Side-chain changes in an antibody Fv modelled against an excisionase-family DNA-binding domain

The starting design was an antibody Fv, with heavy (HC) and light (LC) variable domains, set against a DNA-binding domain of the excisionase family. All structures and changes in binding described here were computed, and none was measured in the laboratory.

Target: MDEKLLYRVSDVAACLSLSRTKVYELVRSGTLPSVRIGSTRRVRGADLAAYVDSLERVSAEVLAEAVVAR

Starting design: VH: QVQLQESGPGLVKPSETLSVTCTVSGGSIFAPNHDPGWIRQPPGKGLEWIGSINSFGFTLYNPSLKSRVTISVDTSKNQFSLKLSSVTAADTAVYYCARQYDPEEEDWSLMNPILIDHWGQGTLVTVSS VL: DIQMTQSPSTLSASVGDSVTITCRASQSISDYLAWYQQKPGKAPKLLIYKASTLQSGVPSRFSGSGSGTEFTLTISSLQPDDFATYYCQQDYDNAFTFGQGTKLEIK

This is the structural model for those sequences.
Amino acid sequence: MDEKLLYRVSDVAACLSLSRTKVYELVRSGTLPSVRIGSTRRVRGADLAAYVDSLERVSAEVLAEAVVAR
Amino acid sequence: QVQLQESGPGLVKPSETLSVTCTVSGGSIFAPNHDPGWIRQPPGKGLEWIGSINSFGFTLYNPSLKSRVTISVDTSKNQFSLKLSSVTAADTAVYYCARQYDPEEEDWSLMNPILIDHWGQGTLVTVSS
Amino acid sequence: DIQMTQSPSTLSASVGDSVTITCRASQSISDYLAWYQQKPGKAPKLLIYKASTLQSGVPSRFSGSGSGTEFTLTISSLQPDDFATYYCQQDYDNAFTFGQGTKLEIK
Repeated sequence: MDEKLLYRVSDVAACLSLSRTKVYELVRSGTLPSVRIGSTRRVRGADLAAYVDSLERVSAEVLAEAVVAR
Repeated sequence: QVQLQESGPGLVKPSETLSVTCTVSGGSIFAPNHDPGWIRQPPGKGLEWIGSINSFGFTLYNPSLKSRVTISVDTSKNQFSLKLSSVTAADTAVYYCARQYDPEEEDWSLMNPILIDHWGQGTLVTVSS
Repeated sequence: DIQMTQSPSTLSASVGDSVTITCRASQSISDYLAWYQQKPGKAPKLLIYKASTLQSGVPSRFSGSGSGTEFTLTISSLQPDDFATYYCQQDYDNAFTFGQGTKLEIK
């Protein structure tokens, strides 16, 4: 269980197994909300979880088509 | 004042697991905005970043090594460790532990750089059949 | 994968000379480029980050420039202590790739 409520962008990249540049794009666009504490930028743990929950799952139909096409 | 010191086996047989431990003194493993990490250098060759671990325990690994690398932390001993599985002679190198610094970027339109600003002395690990 | 290529591989120069080492990335890395100095038997030392920002304690005779794919490290008025191997490193993606190194030797 995560004990911190606020994440650095680099923490998010490690957590999601994404490049730092991709996470930065998400933060910069507002797709992944961020907060400001003075000059520091952080991502709330709740917003990170909500972002993950909002992602569309690849459908079984799409996966079945990919297997057949092989 | 922070000092990093590697300790390792010196010699490892092919196909076995290489293990190196870094002991941190004069500070903690997880200083603000710092993450422990590992770099290696084959003798007479260049540097290769291996990976890092953050205070949440999430790891980031060099994609070329990811399938064989595990980085872990023992906060009670103020140590962090590297394991590299299924080694070959190509894994012979000086192994450096380090701390990576993620400084705050005042211009919010910019991504933070990542700096490797603290390095251990290095320990040679030889893989020999 | 982002490849980092340094040139030249070896550079000979005299004390007092000014030298330039070049680093090229296989794709744009903006200015996410660092320079390290390594002396024989020692760990690398950070000199410059974000292409042109000097690390604290590094003499001002070191300077860096560039963005995108082409970067340079310039050492003006070489001192005996500057004869070492220099590495560039990208910190743009998760591989943190180093260049192959440039050995600066005394002429």

Numbering is sequential along each chain rather than by an antibody scheme. Binder residues carry HC or LC, and all others belong to the target.

CDR-H1 and CDR-H2 lay along the target's N-terminal region, where HC Asp35 paired with Arg8, HC Asn54 hydrogen-bonded to Asp11, and HC Phe56 and HC Phe58 supplied aromatic packing. The long CDR-H3 reached Arg8 and Arg42 with acidic side chains, set HC Trp108 against the target's strands, and covered the helix bearing Arg20 and Tyr24. CDR-L3 met the start of that helix. A script chose the changes, making each mutant from the best design so far, called the parent sequence.

1. As for HC p.Trp108Arg in CDR-H3, the binder ended up with worse predicted binding. The tryptophan had rested against Val35, Arg36 and Ser39 through Arg41, with hydrogen bonds to Ser39 and Arg41. The mutant could not be placed with confidence, so its contacts were unknown. Probably a broad ring suited this site better than another positive charge among arginines.

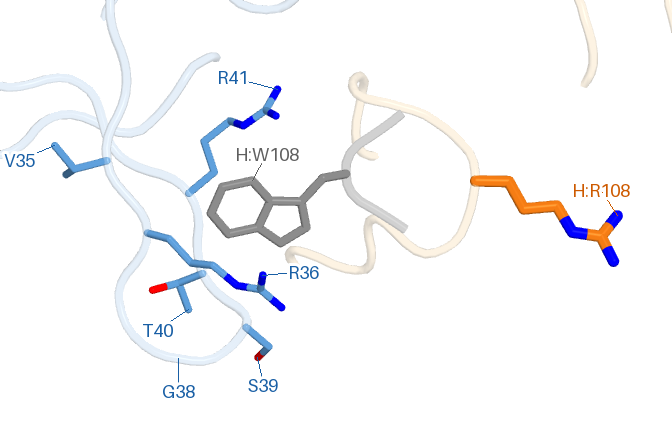
HC p.Trp108Arg is overlaid on the parent's pose near Val35, Arg36 and Ser39 to Arg41, with the old side chain gray, the new one orange and target residues blue. The close-ups each come from a single predicted structure, whose polar contacts are dashed; some don't hold up in repeat predictions, and the text doesn't count them.

2. With LC p.Ala95Ser in CDR-L3, the predicted affinity stayed where it was. Neither residue made lasting contact with the target, so the added hydroxyl had no partner there. Elsewhere, HC Trp108 lost its contacts with Ser39 and Thr40, at no evident cost.

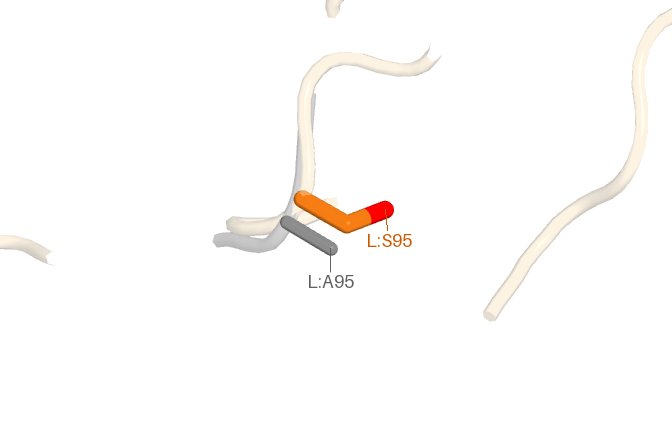
LC p.Ala95Ser is shown, with no target residue near enough to draw.

3. Scoring of HC p.Pro32Asp, HC p.Leu60Val and HC p.Leu110Tyr together placed the mutant above the parent sequence in predicted binding. HC position 32 in CDR-H1 remained off the target, and HC position 110 in CDR-H3 kept its backbone hydrogen bond to Tyr24. In CDR-H2, HC Val60 packed against Ala14, where the leucine had made no stable contact. The HC Asn33 backbone also bonded to Arg8, and HC Phe58 reached Met1. Added nonpolar contact may have helped, but no change could be credited alone. All three were carried forward.

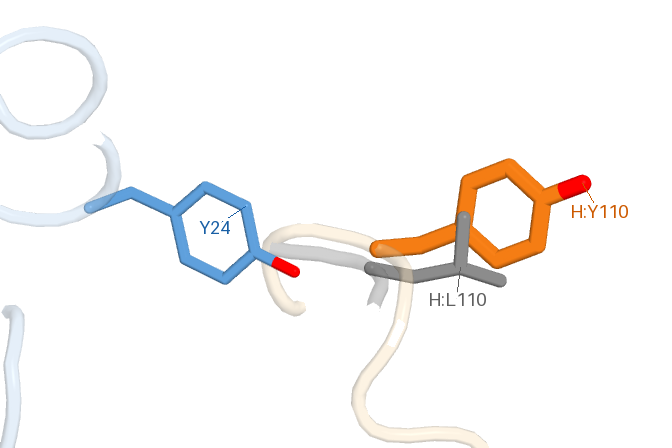
HC p.Leu110Tyr is shown with target Tyr24.

4. As for HC p.Ser109Asn in CDR-H3, the binder was predicted to bind about as well as before. Both residues bonded to Tyr24 through their backbone, which any ordinary side chain leaves available. HC Phe58 lost touch with Met1, and the change was not kept.

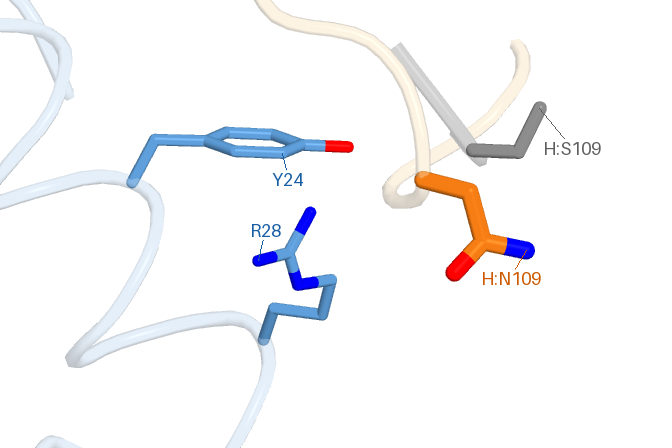
HC p.Ser109Asn is shown with target Tyr24 and Arg28.

5. With HC p.Asp102Glu in CDR-H3, the predicted affinity rose. Glutamate preserved the salt bridge to Arg8 and the hydrogen bond to Ser10, though not the aspartate's packing against Arg8. Nearby, the HC Asn112 backbone gained a bond to Tyr24 while that of HC Trp108 lost one, and the contacts of HC Asn33 with Arg8 and HC Phe58 with Met1 disappeared. The extra methylene may have let the carboxylate reach its partners with the loop more comfortably seated. This mutant became the parent sequence.

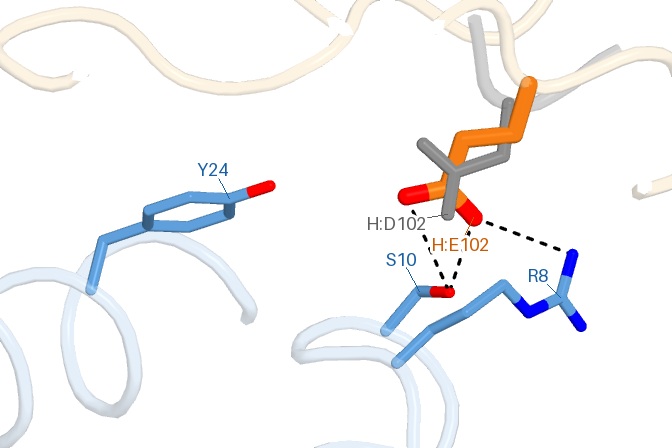
HC p.Asp102Glu is shown with target Arg8, Ser10 and Tyr24.

6. Scoring of HC p.Asn54Phe, HC p.Tyr110Val and HC p.Ile114Leu put predicted binding below that of the parent sequence. In CDR-H2, HC Phe54 packed against Ser10 and Ala14 but gave up the hydrogen bond to Asp11. HC Tyr110 had by now only grazed Tyr24 and Arg28, and valine grazed just Tyr24. HC Leu114 lay against Arg20 as isoleucine had. Depriving the Asp11 carboxylate of a donor was a plausible cause, although it was not tested separately.

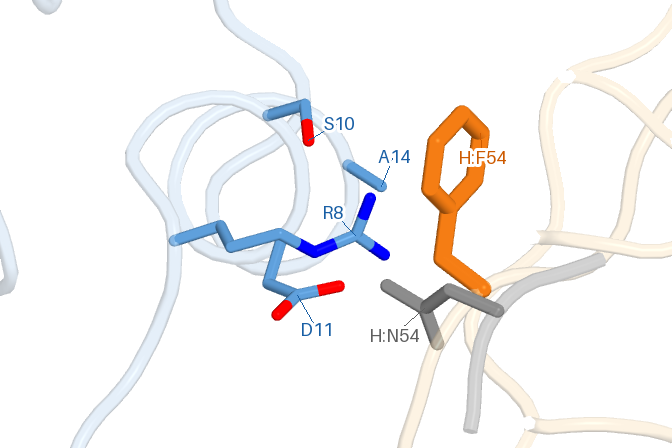
HC p.Asn54Phe is shown with target Arg8, Ser10, Asp11 and Ala14.

7. As for HC p.Phe58Tyr, HC p.Ser109Ala and HC p.Tyr110Leu, predicted binding ended up much as before. HC Tyr58 preserved the ring against Ala14 and Cys15. The backbone bond from HC position 109, now directed to Arg28, survived removal of the hydroxyl, and HC Leu110 only brushed Tyr24. With the main interactions intact, little difference was to be expected. None of the changes was retained.

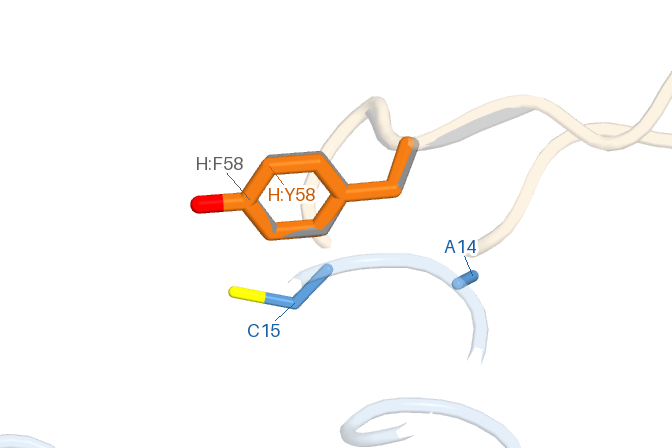
HC p.Phe58Tyr is shown with target Ala14 and Cys15.

8. With HC p.Ala31Val in CDR-H1, the computed affinity held steady. Neither residue engaged the target consistently, so the larger hydrophobic group apparently had nothing to pack against.

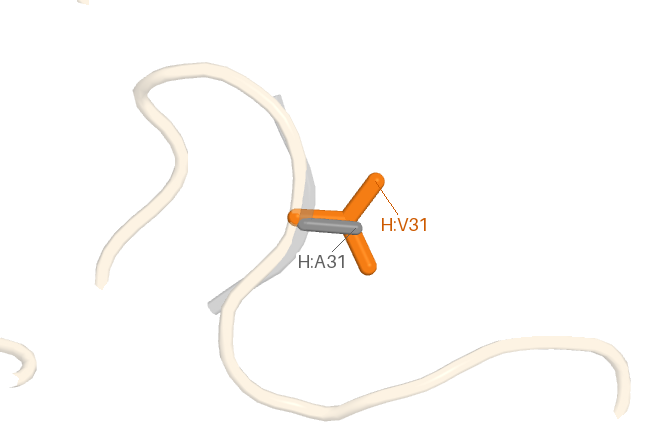
HC p.Ala31Val is shown, with no target residue within drawing range.

9. Scoring of LC p.Asn94Arg in CDR-L3 left it level with the parent sequence in predicted binding. The asparagine had hydrogen-bonded to the backbone of Leu18 and Arg20 and packed against Ser19, whereas arginine held no contact. These bonds may have added little net benefit, since polar groups must shed water to form them.

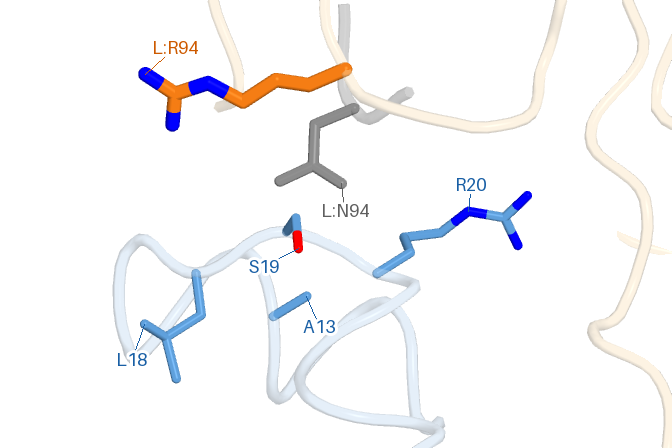
LC p.Asn94Arg is shown with target Ala13, Leu18, Ser19 and Arg20.

10. As for HC p.Ser109Tyr, the binder was expected to bind about equally well. Tyrosine kept the backbone bond to Arg28 and added packing against that residue, without apparent reward. Like the asparagine and alanine mutants, it suggested that this side chain mattered little.

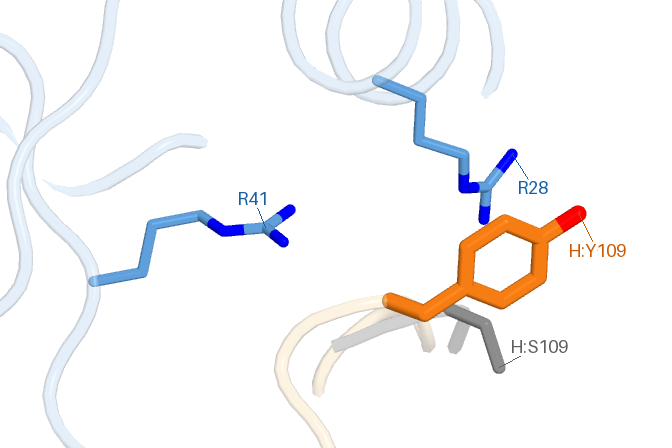
HC p.Ser109Tyr is shown with target Arg28 and Arg41.

11. With HC p.Asn54His, HC p.Glu104Tyr and LC p.Tyr92Ser, the predicted affinity fell sharply. HC His54 kept the bond to Asp11, added one to Arg8 and packed against Ser10 and Ala14, while HC Phe58 lost Ala14. In CDR-H3, HC Tyr104 still touched Thr40 but could not replace the salt bridge to Arg42. In CDR-L3, LC Ser92 traded ring packing on Thr21 for hydrogen bonds with Arg20 and Thr21. Backbone bonding to Tyr24 shifted from HC Asn112 to HC Ser109 and HC Tyr110, and LC Asn94 bonded to the Ala13 backbone. The lost charge pair and packing may have outweighed the new hydrogen bonds, but the three changes could not be separated.

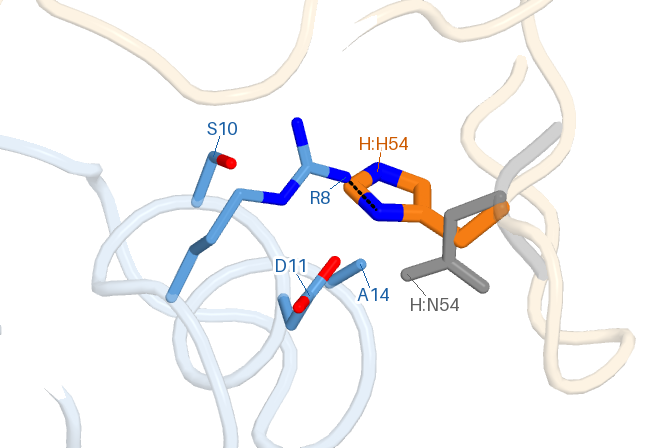
HC p.Asn54His is shown with target Arg8, Ser10, Asp11 and Ala14.

12. Scoring of HC p.Glu106Ala in CDR-H3 predicted binding on a par with the parent sequence. Neither residue had a regular partner on the target. Despite the target's many arginines, an unpaired negative charge here seemed dispensable.

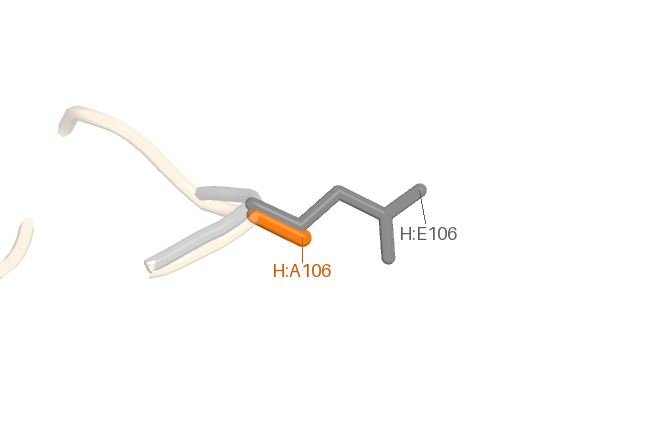
HC p.Glu106Ala is shown, with no target residue close enough to include.

13. As for HC p.Ser55Glu in CDR-H2, the binder ended up with similar predicted binding. Serine had scarcely reached Lys4, and glutamate formed a salt bridge with it. A charge pair so near the target's N-terminus may have been too mobile or too exposed to help.

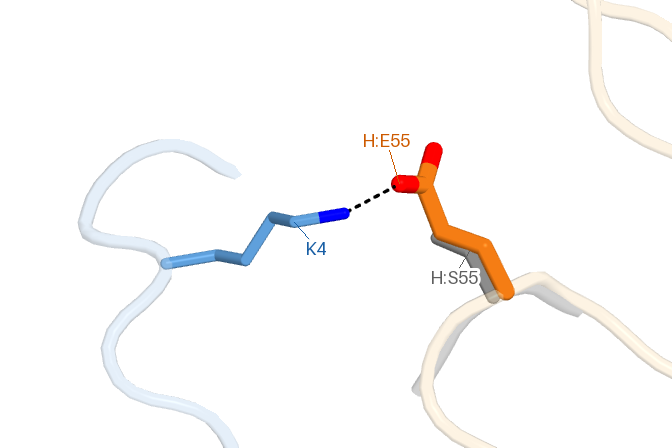
HC p.Ser55Glu is shown with target Lys4.

14. With HC p.Phe58Lys, HC p.Glu102Asp and HC p.Tyr110Phe, the modelled affinity dropped steeply. HC Lys58 kept contact with Cys15, which HC Phe56 now also touched, but lost Ala14. HC Asp102 held Ser10 without the Arg8 salt bridge that aspartate had made in earlier designs. HC Phe110 made a backbone bond to Tyr24, and HC Ser109 lost its bond to Arg28. Undoing the gain of mutant 5 probably contributed, and a charge on the nonpolar Ala14 and Cys15 patch may have added to the damage.

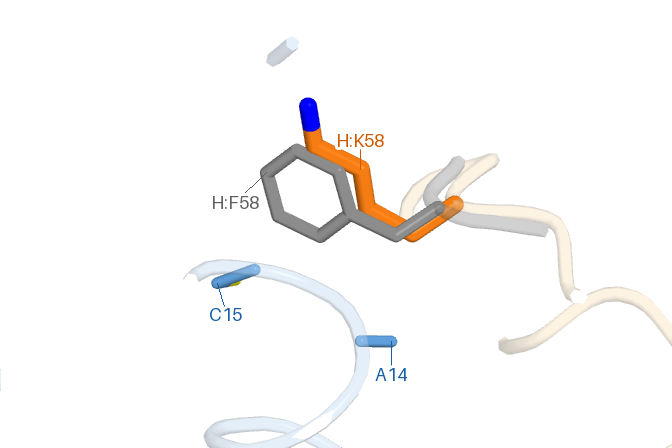
HC p.Phe58Lys is shown with target Ala14 and Cys15.

15. Scoring of LC p.Asp91Asn in CDR-L3 ranked it alongside the parent sequence in predicted binding. Aspartate had engaged Arg20 through both a backbone hydrogen bond and a salt bridge. The neutral amide left only the backbone bond, implying that this charge pair contributed little.

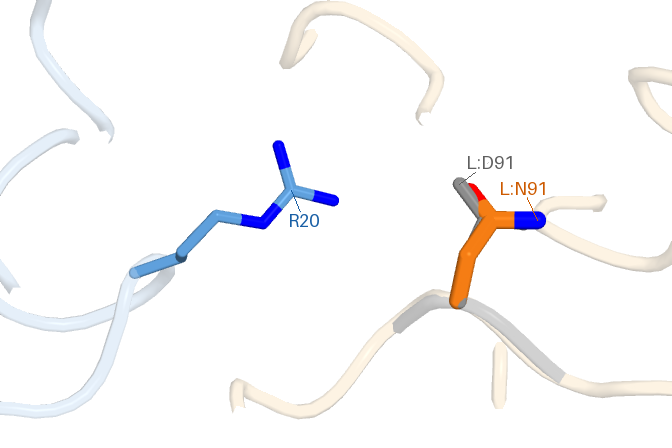
LC p.Asp91Asn is shown with target Arg20.

16. As for HC p.Ser55Lys, the binder ended up binding better in the prediction. The serine's faint contact with Lys4 disappeared, and lysine found no stable partner. Its neighbour, HC Phe56, shifted from Lys4 to the more hydrophobic Leu5. That repacking might have helped, but the lysine's own contacts did not explain the gain. The change was kept.

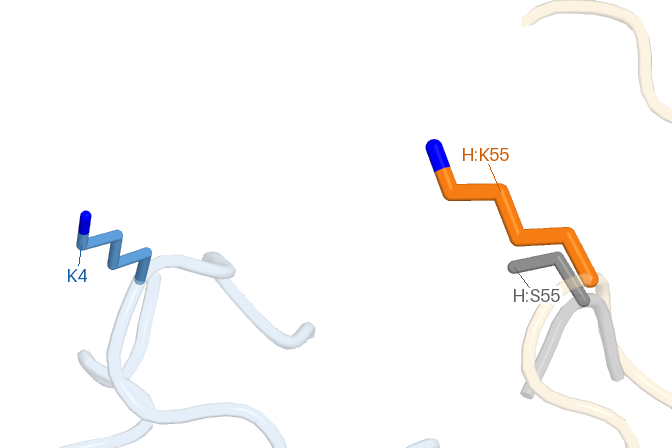
HC p.Ser55Lys is shown with target Lys4.

Mutant 16 was the best design overall, with a confidently modelled interface and far better predicted binding than the start. It carried HC p.Pro32Asp, HC p.Ser55Lys, HC p.Leu60Val, HC p.Asp102Glu and HC p.Leu110Tyr.

Final design: VH: QVQLQESGPGLVKPSETLSVTCTVSGGSIFADNHDPGWIRQPPGKGLEWIGSINKFGFTVYNPSLKSRVTISVDTSKNQFSLKLSSVTAADTAVYYCARQYEPEEEDWSYMNPILIDHWGQGTLVTVSS VL: DIQMTQSPSTLSASVGDSVTITCRASQSISDYLAWYQQKPGKAPKLLIYKASTLQSGVPSRFSGSGSGTEFTLTISSLQPDDFATYYCQQDYDNAFTFGQGTKLEIK

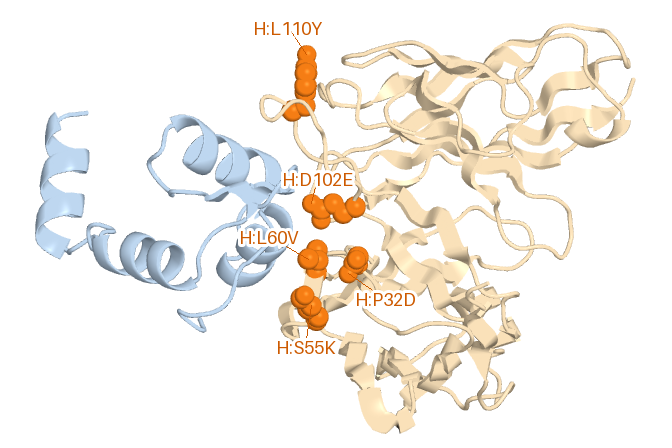
The final complex is shown with the target pale blue, the binder pale orange and side chains that differ from the start as orange spheres.

For this target, the predictions favored tryptophan at HC 108 against the strands, glutamate at HC 102 for Arg8 and Ser10, and lysine at HC 55, whose benefit seemed indirect. Less certainly, because the evidence came from combined changes, they favored an acid at HC 104 for Arg42, a hydrogen-bond donor at HC 54 for Asp11, an aromatic ring at HC 58 and valine at HC 60 over the Ala14 patch, and tyrosine at LC 92 against Thr21. HC Asp35, HC Phe56, HC Met111 and HC Asn112 also supported the modelled interface but were never varied. HC 109 tolerated varied side chains, and salt bridges to Lys4 or Arg20 brought no evident gain. The predictions argued against arginine at HC 108, and against combinations that stripped Arg8, Asp11 or Arg42 of a polar partner or put a charge over Ala14 and Cys15.